# Fitting a Minibinder to a Cutinase Family Protein

The starting design was a 64-residue minibinder that laid a helix, a loop and several strands against a largely nonpolar surface of its target, a cutinase family protein from Rhodococcus aetherivorans.

Target sequence: MTVTTAAVMAGVGGLVPVHAQTNWLDGLVDGCPDLYVLGMQGTTESSPDAPVKVDTGMLSNIMGPMLDQARELGASVDRAYVPYPGSFGGLTPGGSRAYVESVTEGEENLSLAALRVLEQCPSAKLAVVGYSQGAHAASNFLRSVGQGTGVVPAGVVAAGALFGAPTRSAGSGLFP

Starting design: MKKALLAVIKQMVEYREEGMDVTVFLFDGDDTKVVEVSAADVEIDEDDEISVNYDGVEYRFEFD

Modelled complex:
Amino acid sequence: MTVTTAAVMAGVGGLVPVHAQTNWLDGLVDGCPDLYVLGMQGTTESSPDAPVKVDTGMLSNIMGPMLDQARELGASVDRAYVPYPGSFGGLTPGGSRAYVESVTEGEENLSLAALRVLEQCPSAKLAVVGYSQGAHAASNFLRSVGQGTGVVPAGVVAAGALFGAPTRSAGSGLFP
Amino acid sequence: MKKALLAVIKQMVEYREEGMDVTVFLFDGDDTKVVEVSAADVEIDEDDEISVNYDGVEYRFEFD
């Protein structure tokens, strides 16, 4: 990955500093819930600077009621949105990264978020939700975890959901 | 954990009423199986038990 150098990020207008792209990890965990829900927002709804705890976009219609229901049940649930370009090669809040590169970066950031949550909260379990392009990235993550090739063991992921996923990334069945 | 998962899975299943395709992943607590199905095939009964009907077979999921 050629974007890890921090030396020039302050000198170029319109670029997000490399450390700002990873500083969101520091804000991810502020207590340890039983279940942590990570959200991958849709095309144009995220950016590398997106705040992790601010409910926006389609998934806010899921996250808000979910947290309300958890409170009513006395259940321990937290959530965050994973920053990523959310771009498709045109003008977006996340820049002009092509769709495939944006999805790849989203999947990498989702993996980093999952690892950070488990590092700080070893007893927590994860759920992952994704919308549109974010569902594409989430599906790649969820399938790799279910197949035993993911960055976290399948035993720490409890559930996931894909809202409006591209047809080719969605499916049904059982993994071994 | 059961209450936490129930809160989350209910929203995953119920929101799909917007005519949006929704796919749900349910992971076995022992991490040996995962189910990837349409949200329409997921049922939560009045005892808050989660089951999935896939290819004519009902699978029940127990969390912790």
């Amino acid at each position: 990955m050629t974007v890890t150098t921090a030396a020039v990020m302050a000198g170029v207008g319109g670029l997000v500093p490399v450390h700002a792209q990873t500083n969101w990890l520091d804000g991810l965990v502020d207590g340890c819930p039983d279940l942590y829900v990570l959200g991958m927002q849709g095309t144009t709804e995220s950016s590398p600077d997106a705040p992790v705890k601010v409910d926006t976009g389609m998934l806010s219609n899921i996250m808000g009621p979910m947290l309300d229901q958890a409170r009513e049940l006395g259940a321990s649930v937290d959530r965050a949105y994973v920053p990523y370009p959310g771009s498709f090669g045109g003008l977006t809040p996340g820049g002009s990264r092509a769709y495939v590169e944006s999805v790849t970066e989203g999947e990498e950031n989702l993996s980093l978020a999952a690892l950070r949550v488990l590092e700080q909260c070893p007893s927590a379990k994860l759920a992952v939700v994704g919308y549109s392009q974010g569902a594409h990235a989430a599906s790649n993550f969820l399938r790799s975890v279910g197949q035993g090739t993911g960055v976290v063991p399948a035993g720490v992921v409890a559930a996931g959901a894909l809202f409006g996923a591209p047809t080719r990334s969605a499916g049904s069945g059982l993994f071994p | 954990m059961k209450k936490a998962l129930l809160a989350v899975i209910k929203q995953m299943v119920e929101y799909r009423e917007e005519g949006m395709d929704v796919t749900v992943f349910l992971f076995d607590g022992d991490d040996t199986k995962v189910v990837e199905v349409s949200a329409a095939d997921v049922e939560i009964d009045e005892d808050d038990e989660i089951s999935v009907n896939y290819d004519g077979v009902e699978y029940r999921f127990e969390f912790d």

Along the binder's helix, Ala4, Leu5 and Val8 gathered around target Leu35, while Met12 lay against a target strand at Ala159 to Ala161. In the following loop, Tyr15 met target Met58, Asn61, Ile62 and Phe163. The binder's first strand paired with that same target strand through backbone hydrogen bonds from Thr23, Phe25 and Phe27. Its second strand ran beside the target loop spanning Ser172 to Phe175, and binder Glu36 formed a salt bridge with target Arg143.

All structures and outcomes described here were computed rather than measured. Each mutant was made from, and compared with, the best design up to that point, called the working design.

## The outer strands and the helix face

Given Tyr59→Asn, binding was expected to be essentially unaltered. In the binder's fifth strand, the tyrosine had rested against target Leu174, whereas the smaller, polar asparagine found no lasting partner. Binder Val35 also covered that leucine, which may have made the ring dispensable. The starting design remained the working design.

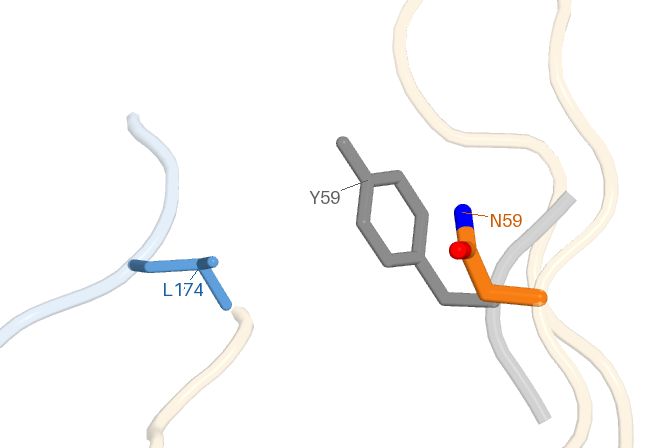
Binder Tyr59→Asn beside target Leu174, with the old side chain in gray, the new one in orange and the target in blue. Dashes in these pictures mark polar contacts in a single prediction; the discussion ignores those that don't recur across predictions.

The Leu5→Val + Met12→Leu mutant was predicted to bind more tightly than the working design. In the helix, binder Val5 kept contact with target Ala158 but no longer reached Leu35. Binder Leu12 stayed against target Ala161 and exchanged Ala159 and Gly160 for Val129 and Phe163. A branched side chain meeting these larger hydrophobic partners could explain the gain, although neither substitution was tested alone. Both were carried forward.

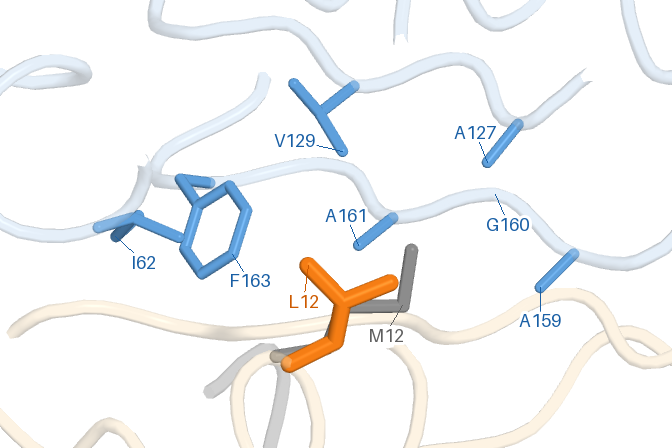
Binder Met12→Leu among target residues including Val129, Ala159, Gly160, Ala161 and Phe163.

Judged against the working design, the Ser38→Asp mutant's modelled hold was neither firmer nor looser. This second-strand serine had only grazed target Ser172, and the aspartate made no consistent contact. A charge at the rim can stay in water, which probably accounted for the tolerance. The substitution was not kept.

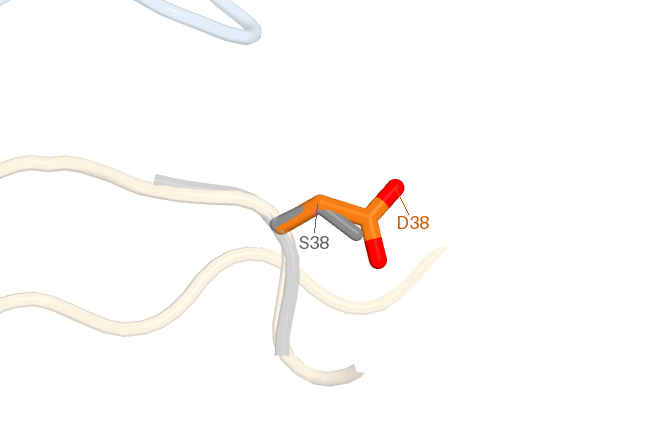
Binder Ser38→Asp, with no target residue near enough to be drawn.

For Val8→Tyr + Tyr15→Trp, the predicted result was a loss of binding. Binder Val8 had fitted among target Leu35, Val37, Met66 and Val77. The tyrosine left Leu35 and Val77, extended to target Ala127, Ala159 and Gly160, and hydrogen-bonded to the target backbone at Val128 and Ala161. Meanwhile, its helix neighbours Val5, Ile9 and Leu12 lost contacts. In the loop, Trp15 kept the same partners as Tyr15. The bulky ring at position 8 may have unseated the helix despite the new hydrogen bonds, but a cost from the tryptophan could not be excluded. Both substitutions were dropped.

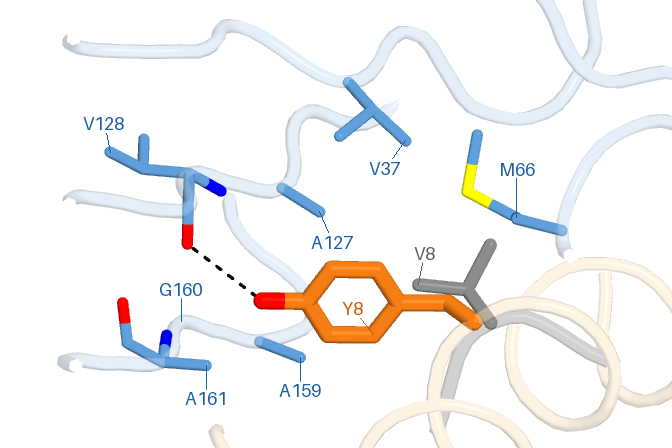
Binder Val8→Tyr with target Val37, Met66, Ala127, Val128 and Ala159 to Ala161.

## Around the paired strands and the adjoining loop

Given Leu12→Asp + Phe27→Arg, binding was expected to be greatly diminished. The mutant could not be placed reliably on the target, so its contacts were unknown. Binder Leu12 had touched target Val129, Ala161 and Phe163, while Phe27, on the first strand, had filled a pocket formed by target Leu142, Val145, Ala154 and Val157 to Ala159. Burying a charge among nonpolar groups is costly, so either substitution could have disrupted the interface. Neither was retained.

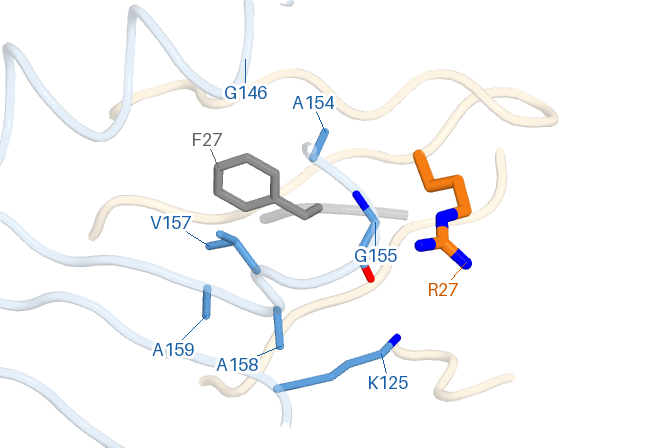
Binder Phe27→Arg, laid onto the earlier design's pose, near target Lys125, Ala154 and Val157 to Ala159.

The Asp21→His + Leu26→Ile mutant was predicted to bind about as well as the working design. In the binder's loop, His21 preserved the backbone hydrogen bond to target Gly164 and also lay against target Arg168, hydrogen-bonding to it. Binder position 26 only brushed target Ala158 with either side chain. The added hydrogen bond brought no evident benefit, perhaps because it replaced bonds to water, and the working design stayed as it was.

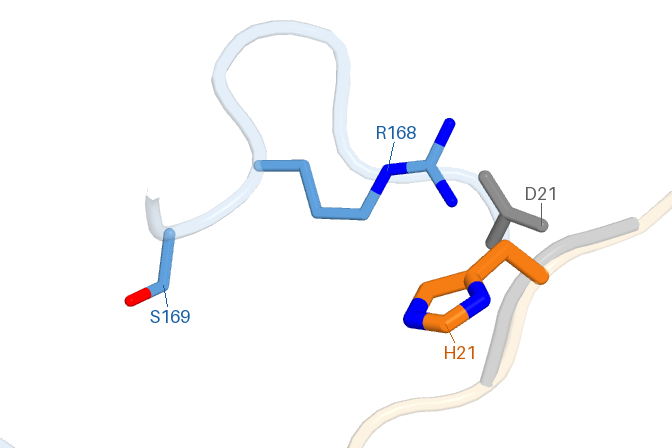
Binder Asp21→His beside target Arg168 and Ser169.

Compared with the working design, the Tyr15→Ala mutant had a looser predicted hold. The loop tyrosine had covered target Met58, Ile62 and Phe163, but alanine scarcely reached Ile62 and Phe163 and lost Met58 altogether. Binder Val5 and Val8 also lost contacts, suggesting that the ring both buried this hydrophobic patch and helped to seat the helix. Tyr15 was retained.

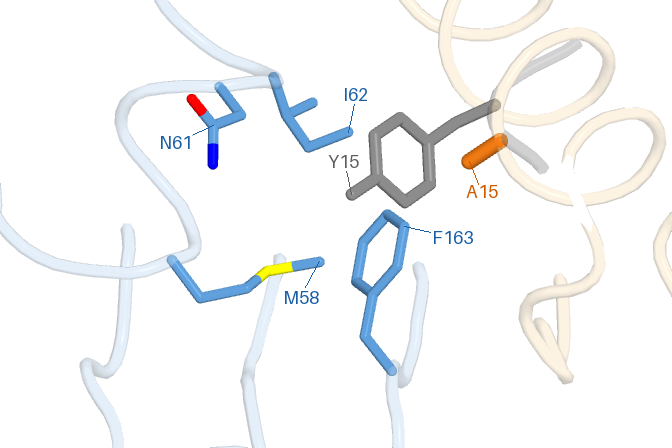
Binder Tyr15→Ala with target Met58, Asn61, Ile62 and Phe163.

With Phe25→Val, computed binding fell below that of the working design. The first-strand phenylalanine had lain against target Leu142, Arg143, Gly160 and Leu162. Valine kept the backbone hydrogen bond to Gly160 but fell short of Arg143 and Leu162, and the salt bridge from binder Glu36 to target Arg143 disappeared. The ring may therefore have positioned the arginine as well as covering nonpolar surface. Phe25 stayed.

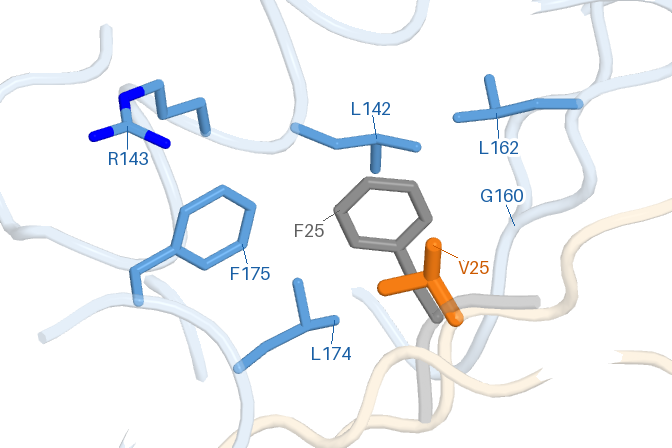
Binder Phe25→Val among target Leu142, Arg143, Gly160, Leu162, Leu174 and Phe175.

Given Val22→Thr, little change in binding was expected. At the start of the binder's first strand, both side chains touched target Phe163, and the mutant added contacts from binder Tyr15 to target Asn61 and from binder Met20 to target Gly164. Threonine shares valine's branched shape, which apparently sufficed here. The working design kept its valine.

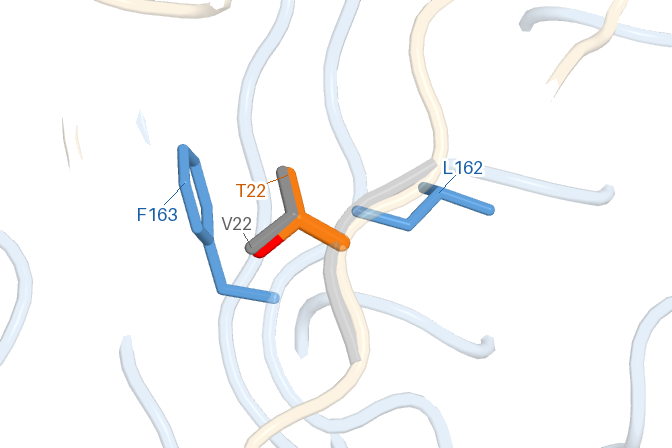
Binder Val22→Thr next to target Leu162 and Phe163.

The Phe27→Ile mutant was predicted to bind less tightly than the working design. Isoleucine maintained the backbone hydrogen bond to target Ala158 and still met Ala154 and Val157, but no longer pressed against target Leu142, Val145, Ala158 or Ala159. Hydrophobic character alone seemed insufficient without the reach of the ring, and the substitution was discarded.

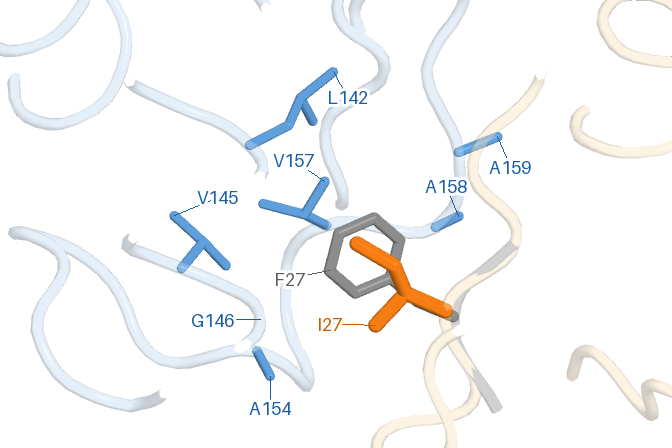
Binder Phe27→Ile with target Leu142, Val145, Ala154 and Val157 to Ala159.

## The helix and its neighbouring pockets

Judged against the working design, the Lys3→Leu + Leu12→Phe mutant's modelled grip was about the same. Binder Lys3 had rested on target Ala75, whereas leucine only skimmed Leu73 and Ala75. Farther along the helix, Phe12 kept target Val129 and Ala161 but traded Phe163 for Gly160, and binder Val5 and Val8 lost contacts. Position 12 thus appeared able to house a larger nonpolar group, with no net advantage in this pairing. Neither substitution was adopted.

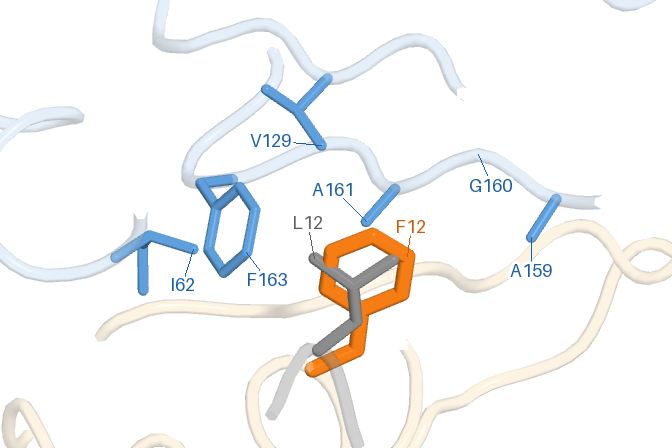
Binder Leu12→Phe among target Ile62, Val129, Ala159 to Ala161 and Phe163.

For Phe27→Leu, the result was a large loss in predicted binding. Leucine touched target Val157 and Ala158 and preserved the backbone hydrogen bond, but left target Leu142, Val145, Ala154 and Ala159 behind. Contacts along the binder's helix also shifted. As with isoleucine, an aliphatic side chain seemed to underfill the pocket, although the contacts did not clearly explain why leucine fared worse. Phe27 remained.

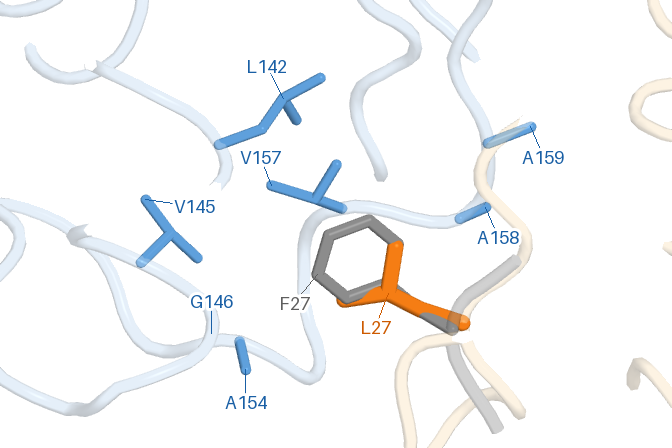
Binder Phe27→Leu with target Leu142, Val145, Ala154 and Val157 to Ala159.

Given Lys3→Ser + Gln11→Asn, binding was expected to stay much as it was. Binder Ser3 made only glancing contact with target Ala75. Binder Gln11 had touched Ile62, Pro65 and Met66 on a target helix; the shorter asparagine kept Met66 and hydrogen-bonded to target Gln69. That bond may have offset the reduced packing, or both positions may have contributed little. The pair was not carried forward.

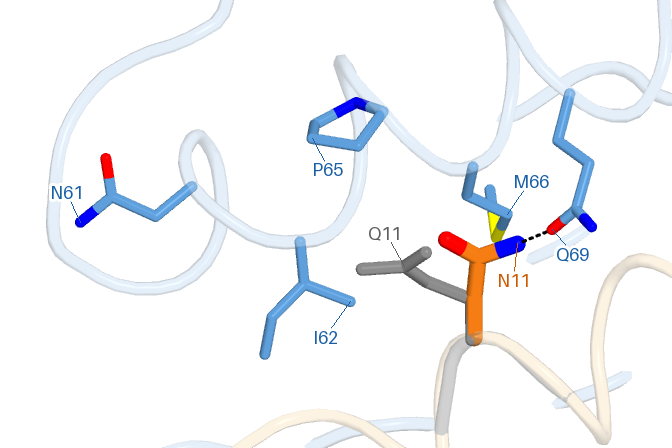
Binder Gln11→Asn beside target Asn61, Ile62, Pro65, Met66 and Gln69.

The Ala4→Pro mutant was predicted to bind more tightly than the working design. Alanine had touched target Leu35, whereas proline settled against target Ala75. Binder Val5 switched from target Ala158 to Leu35 and binder Gln11 gained target Gln69, while binder Met1 and Lys3 lost target Asp34 and Ala75, respectively. Proline disrupts the middle of a helix but is often accepted in its first turn, and here its rigid ring may have reseated the helix tip. Pro4 entered the working design.

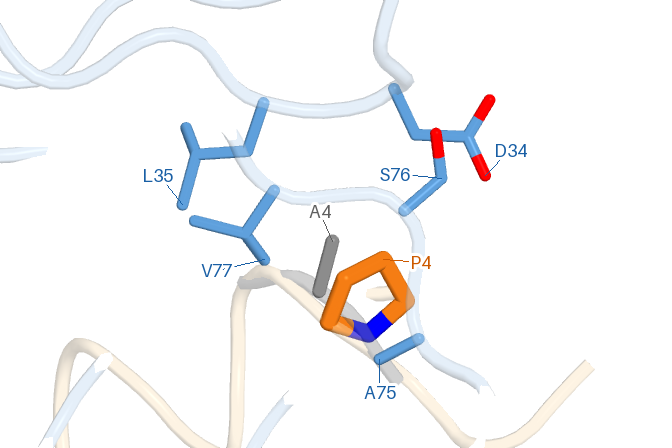
Binder Ala4→Pro near target Asp34, Leu35, Ala75, Ser76 and Val77.

Set against this working design, the Tyr15→Leu + Phe25→Leu mutant's predicted hold was far looser. No dependable bound arrangement emerged. Binder Tyr15 had covered target Met58, Ile62 and Phe163, and binder Phe25 had spanned target Leu142, Arg143, Gly160 and Leu162. The loss could not be divided between the substitutions, but it agreed with the earlier single mutants, which suggested that each site favored a broad ring. Both aromatic residues were kept.

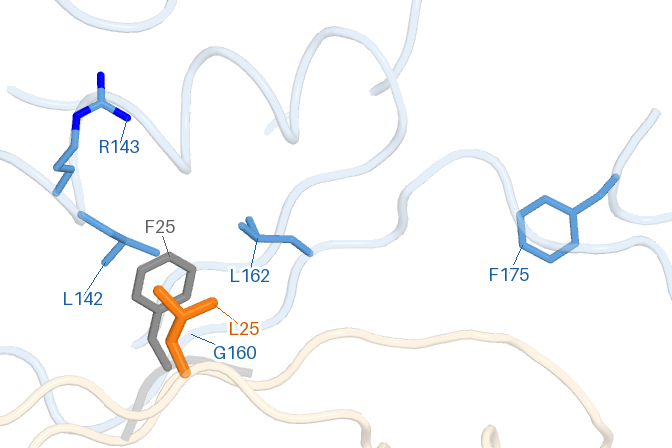
Binder Phe25→Leu with target Leu142, Arg143, Gly160, Leu162 and Phe175.

For Leu12→Val + Asp21→Glu, the computed result was a gain in binding. With Pro4 in place, binder Leu12 had been only lightly touching target Ile62, Ala161 and Phe163, whereas valine sat against Ala161 and Phe163. Binder Glu21 simply preserved the backbone hydrogen bond to target Gly164. Elsewhere on the binder, Met1 and Lys3 gained contacts, while Val5, Val8 and Gln11 lost some. The compact valine may have let the helix sit more snugly, although its effect was not separated from that of the glutamate. Both were carried forward.

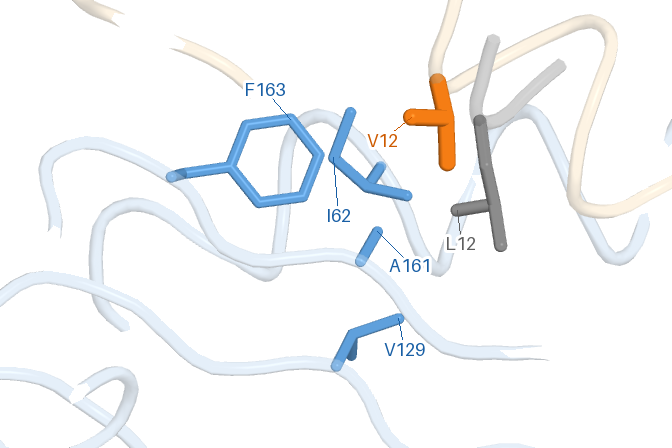
Binder Leu12→Val among target Ile62, Val129, Ala161 and Phe163.

## The interface as a whole

This last mutant was the best design overall. It differed from the start by Ala4→Pro + Leu5→Val + Met12→Val + Asp21→Glu and was predicted to bind far better, with a confidently modelled interface.

Final design: MKKPVLAVIKQVVEYREEGMEVTVFLFDGDDTKVVEVSAADVEIDEDDEISVNYDGVEYRFEFD

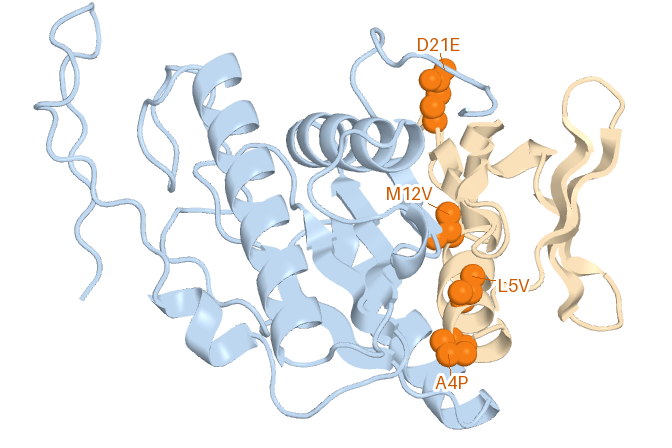
The whole final complex, with the target in pale blue, the binder in pale orange and the side chains that differ from the start as orange spheres.

Against this target, the predictions favored a binder that paired its backbone with the target's Ala158 to Gly164 segment and set aromatic rings in the surrounding hydrophobic sites. Binder Phe27 filled the pocket by target Leu142, Val145 and Ala154. Binder Phe25 covered target Leu162 and Arg143, beside the Glu36 salt bridge, and binder Tyr15 covered target Met58, Ile62 and Phe163.

On the binder's helix, the predictions favored compact nonpolar residues: proline at position 4 and valine at 5, 8 and 12, although only the proline was tested alone. Binder positions 3, 11, 21, 22, 26, 38 and 59 appeared tolerant of the substitutions tried, and added hydrogen bonds were no guarantee of improvement. The changes to avoid, by these predictions, were replacing the rings at 15, 25 or 27 with smaller aliphatic side chains and, on the less certain evidence of double mutants, adding bulk at 8 or burying charge at 12 or 27.